The target is a Zn-dependent protease from Enterobacteriaceae that contains TPR repeats.

Target sequence: MGSNNYDLARKTLQPLLSADPQNAWYLDLATDIDLGQKKTADAINRLKNAREIRTNPVLQLNLANAYLQGGQAAEAAQILNRYTFSYKDDSNGWDSAGAG

Starting nanobody, numbered sequentially along the chain: QVKLQESGGGLVQPGGSLRLSCASSVPVSSYKRTGWYRQAPGKQRELVAGILNNGNTNYADSVKGRFTISRDDAKNTVFLQMNSLTTEDTAVYYCNAYRSSGGDVGVYWGQGTQVTVSS

Every structure and binding effect here is a prediction from scoring modelled interfaces, not a measurement.

## Trial 1

K32N+V105I ranks worse than the starting design. The binder's K32, in CDR1, forms salt bridges with target D28 and D32, while V105 in CDR3 only grazes target Y6 and G36. Asparagine gives up the positive charge, a plausible cost, but the variant cannot be placed reliably and neither change is tested alone.

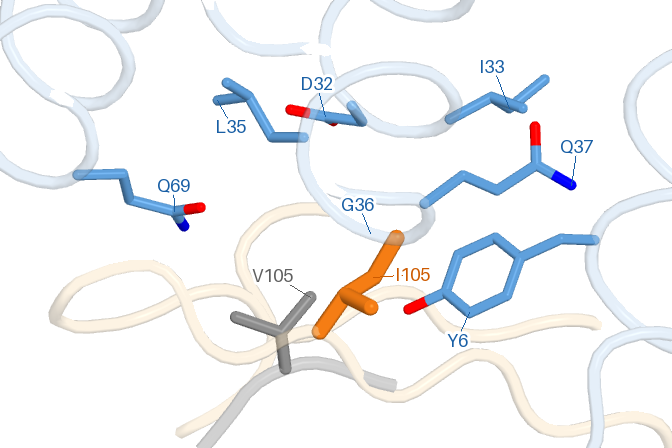
V105I overlaid on the earlier pose near target Y6 and G36, with the old side chain gray, the new one orange and target residues blue. Throughout, dashed lines are the polar contacts of just the one model drawn; a bond that most other predictions lack is treated as absent in the text.

## Trial 2

The predicted effect of R33W+T57Y+G106Y is negative. Binder R33 pairs with target D28 and D32, T57 in CDR2 brushes target W25, and the G106 backbone hydrogen-bonds to target Y6. Three large rings may crowd these sites, though the new pose is too uncertain to tell.

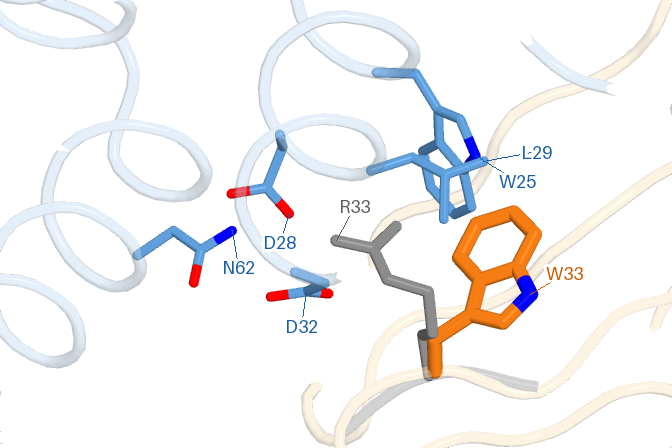
R33W overlaid on the earlier pose beside target W25, D28, L29 and D32.

## Trial 3

K32R+V107R is inferior by the score. Position 32 keeps its charge, but V107 in CDR3, which rests against target N5 and Y6, becomes long and charged. That may suit its surroundings poorly, although no dependable pose emerges to show it.

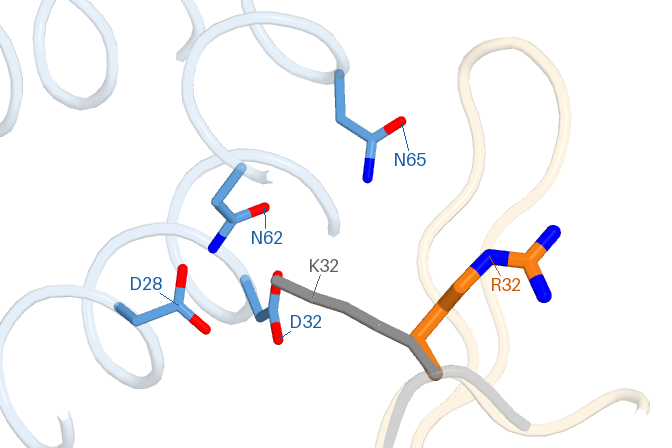
K32R overlaid on the earlier pose near target D28, D32 and N62.

## Trial 4

L52A+V105A ranks better and becomes the running best. In CDR2, A52 keeps leucine's contact with target W25 but lets go of V58, and A105 still grazes target Y6. Framework L47 gains a contact with target L16. Smaller side chains may let the binder settle more comfortably, but the credit belongs to the pair.

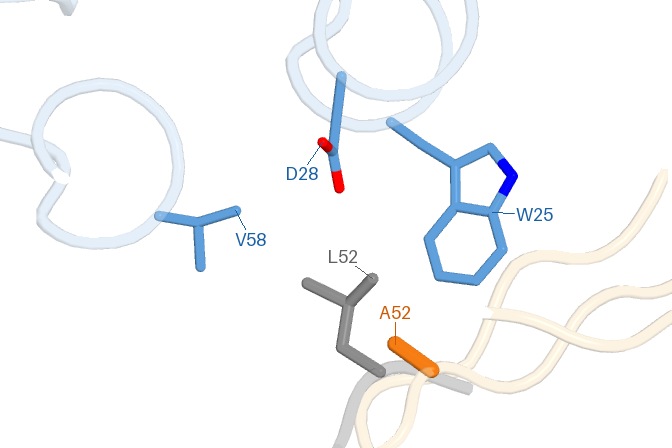
L52A beside target W25, D28 and V58.

## Trial 5

Against this running best, K32R+N58K ranks worse. Arginine could in principle keep the salt bridges to target D28 and D32, while lysine replaces a CDR2 asparagine lying against target W25. The model finds no convincing placement, so the contacts offer no explanation.

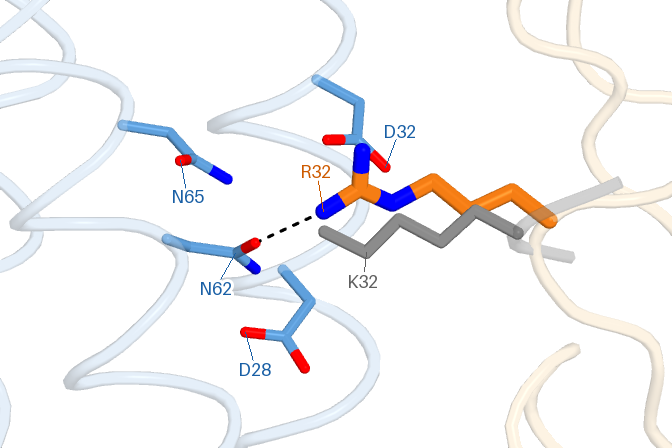
K32R near target D28, D32, N62 and N65.

## Trial 6

For K32R+N56R+N58K, the predicted effect is strongly negative. The addition to the previous trial is N56R, at a CDR2 position in faint contact with target W25 and V58. Arginine there seems to deepen the loss in this setting, but the pose is again unresolved.

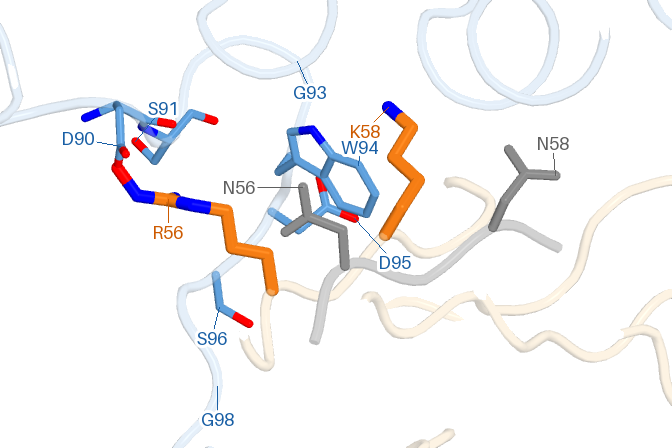
N56R and N58K near target D90, W94 and D95.

## Trial 7

K32Y+Y98I ranks far worse. It removes the charge facing target D28 and D32, along with the CDR3 ring resting on target L29 and D32. Either loss could matter, and with no trustworthy pose they cannot be separated.

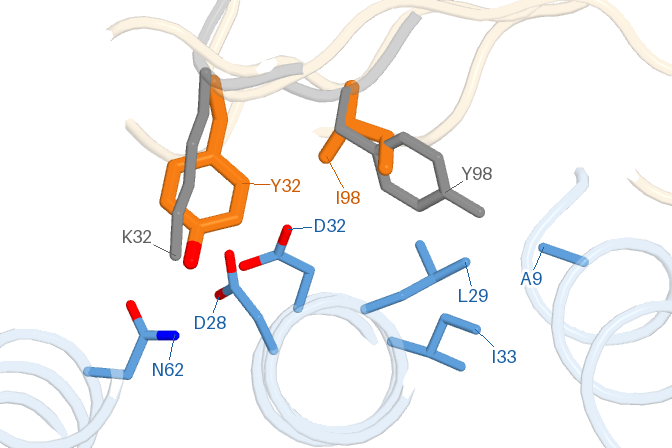
K32Y and Y98I overlaid on the earlier pose near target D28, L29, D32 and I33.

## Trial 8

By the score, R33S+Y98E is inferior. Binder R33 lies along target W25 and L29 and pairs with D28 and D32, which serine cannot do. Glutamate at 98 also puts a negative charge where tyrosine meets target D32. Repulsion is a reasonable guess, though the binder's placement is uncertain.

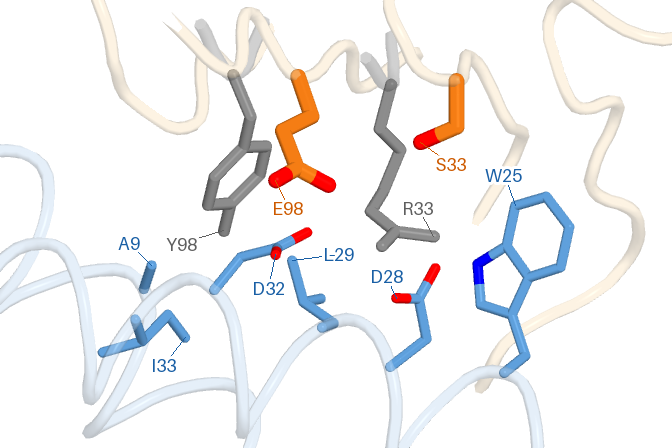
R33S and Y98E near target W25, D28, L29 and D32.

## Trial 9

N56S+N58D ranks worse. Both binder asparagines are near target W25, with N58 in closer contact. An acid may be unwelcome against that ring, but there is no reliable pose to check.

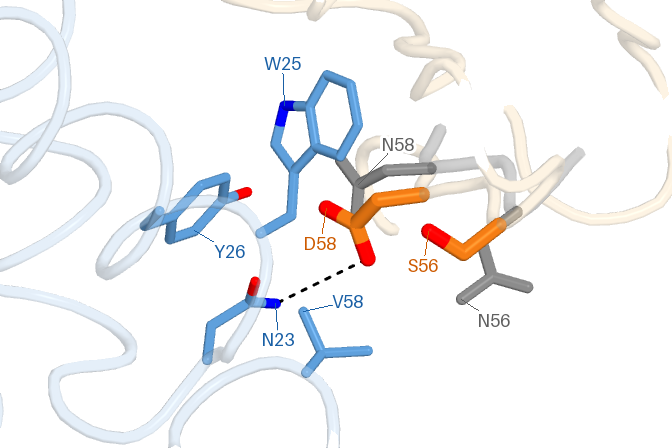
N56S and N58D near target W25, Y26 and V58.

## Trial 10

K32R+N58K+V107F is far superior by the score and becomes the running best. It differs from trial 5 only by V107F, so phenylalanine makes the difference in this background. Where valine meets target N5 and Y6, the ring nestles among target A9, T12, L13 and L29, a largely nonpolar patch that it probably fills well.

The pose shifts. Binder R32 keeps the salt bridges to target D28 and D32, and K58 reaches target W94 as well as W25. Framework Y37 leaves target T12 for L16 and Y26 and hydrogen-bonds to W25. Meanwhile, binder R33 loses its bridge to target D32, and binder L47 leaves target L16.

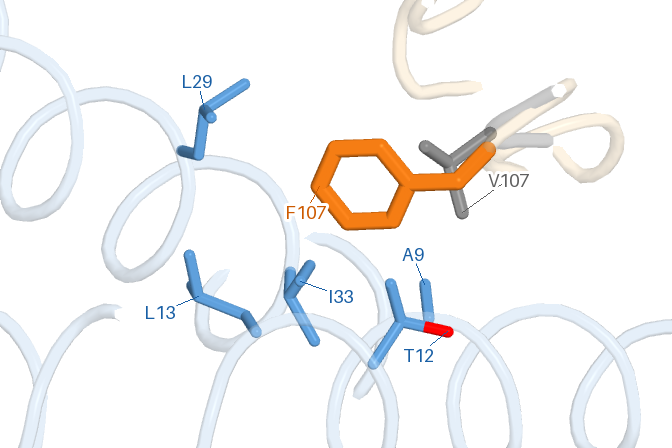
V107F among target A9, T12, L13, L29 and I33, with the old binder overlaid on the new pose.

## Trial 11

G50E+Y59R, both in CDR2, has a strongly negative predicted effect. Glycine only skims target W25, whereas E50 presses against it and hydrogen-bonds to it. Position 59 loses its backbone hydrogen bond to target D95, and the binder moves, costing Y37 its contacts with target L16 and W25. Some earlier contacts return, including binder R33 with target D32, but apparently they do not compensate.

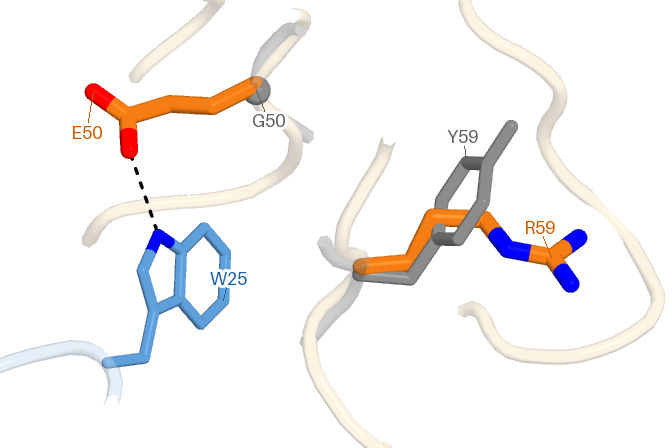
G50E and Y59R near target W25, with the old binder overlaid on the new pose.

## Trial 12

R33A+G106A ranks better, and both changes are carried forward. Alanine at 33 still touches target W25 but gives up L29 and the salt bridge to D28. Position 106 grazes target A9 before and after. The contacts do not explain the gain, but they suggest that this salt bridge is dispensable in the shifted pose.

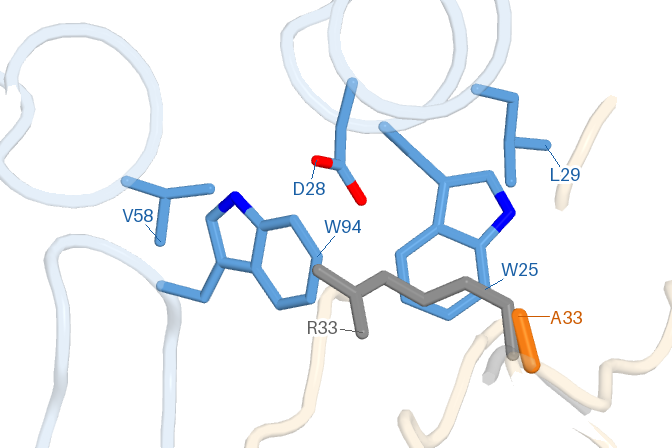
R33A beside target W25, D28 and L29.

## Trial 13

N56Q+D104S ranks about level with the running best, which stays. Binder Q56 keeps target W94 but loses N92. In CDR3, S104 loses a hydrogen bond to target N5, yet still touches it and keeps the backbone bond to target Y6. The lost contacts appear to count for little.

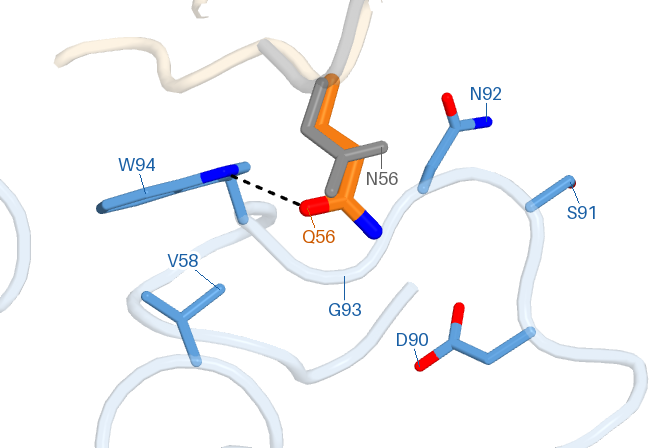
N56Q near target N92 and W94.

## Trial 14

T34E+G50L is far inferior by the score. Binder T34 and G50 both sit at the edge of target W25, and the variant has no credible pose. As in trial 11, position 50 grows and the design suffers, suggesting little room there, though both trials include another change.

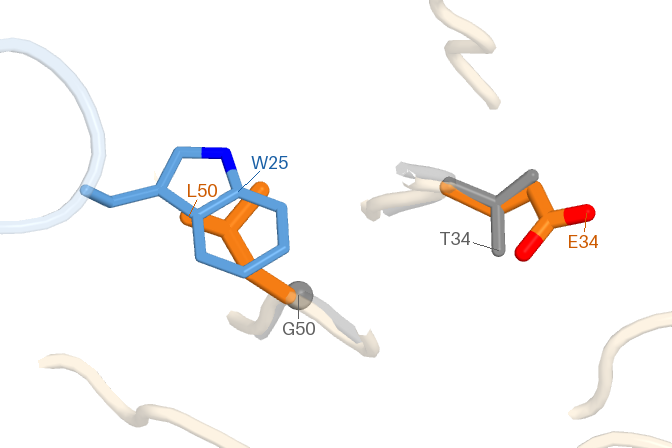
T34E and G50L overlaid on the earlier pose beside target W25.

## Trial 15

The predicted effect of Y31F+G102S is roughly neutral, and neither change is kept. Position 31 in CDR1 makes no lasting contact with either ring, and S102 in CDR3 adds only a faint brush with target Y6.

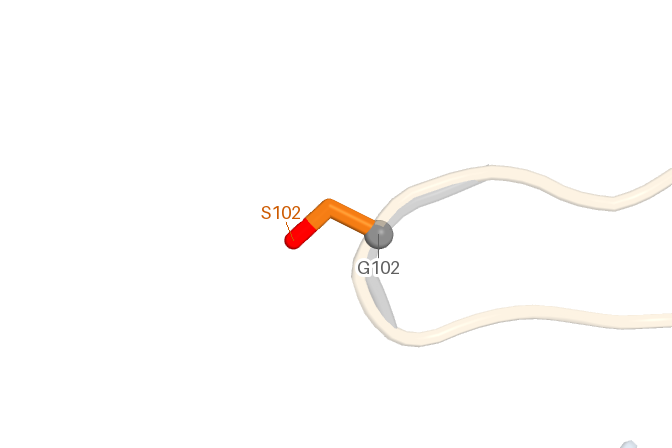
G102S, with no target residue near enough to draw.

## Trial 16

T34M+N56R leaves the ranking essentially unchanged, so the running best stands. Methionine skims target W25 just as threonine does. Binder R56 trades target N92 and W94 for V58 and a salt bridge to D90, with no evident net benefit. The penalty in trial 6 therefore seems to depend on context.

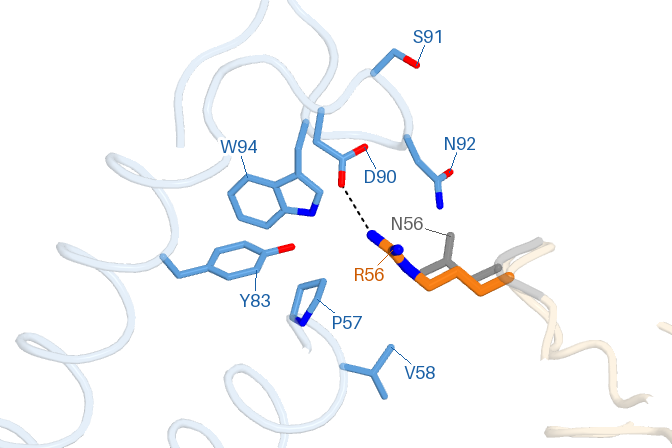
N56R near target V58, D90, N92 and W94.

## Trial 17

V28I+N56R+S101G also ties, approximately, and is not adopted. Binder positions 28 in CDR1 and 101 in CDR3 stay without persistent contacts. R56 now lies against target V58 and W94 without the D90 bridge, suggesting that it has no fixed partner.

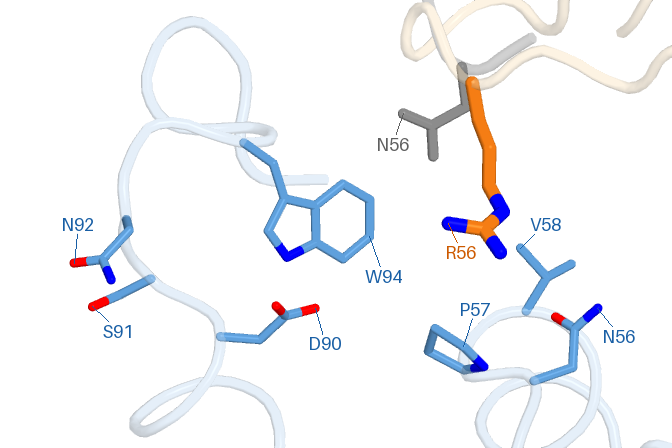
N56R near target V58, D90 and W94.

## The design and its target

The overall best comes from trial 12 and carries K32R+R33A+L52A+N58K+V105A+G106A+V107F. It ranks far better than the start, and its interface is predicted with confidence.

Final sequence: QVKLQESGGGLVQPGGSLRLSCASSVPVSSYRATGWYRQAPGKQRELVAGIANNGNTKYADSVKGRFTISRDDAKNTVFLQMNSLTTEDTAVYYCNAYRSSGGDAAFYWGQGTQVTVSS

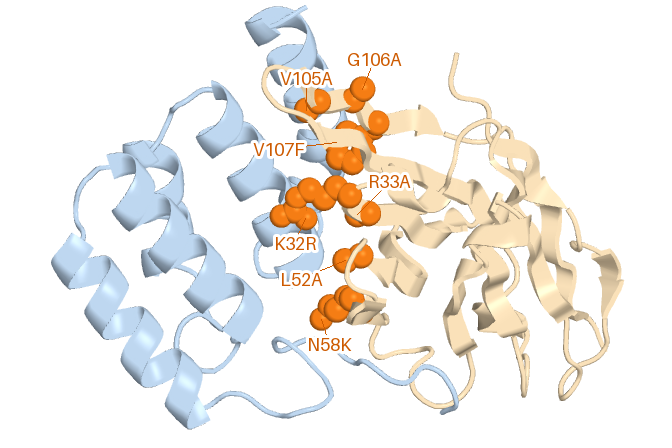
The final complex, with the target pale blue, the binder pale orange and side chains that differ from the start as orange spheres.

The predictions most clearly favor an aromatic ring at binder 107, set into the patch of target A9, T12, L13 and L29. They also favor keeping a positive charge at 32, facing target D28 and D32, and tyrosine at 98, covering target L29 and I33 and hydrogen-bonding to D32. Support for those two is less direct, since neither was changed alone.

Around target W25, the favored binder has small residues at 33, 50 and 52, with lysine at 58 alongside. Framework Y37, L47 and W109, never varied, supply large side chains across target T12, L16, W25 and Y26. At the edges, the backbone of binder 103 and 104 bonds to target Y6, while binder T57 and K64 engage target D95. Position 56 accepts several polar side chains in this pose.

The combinations to avoid, by these predictions, are those that remove the charge at 32, replace the ring at 98, enlarge 50 or put arginine at 107. An extra salt bridge or hydrogen bond does not by itself bring a better rank, and the largest predicted gain comes with fitting a ring to the target's nonpolar surface.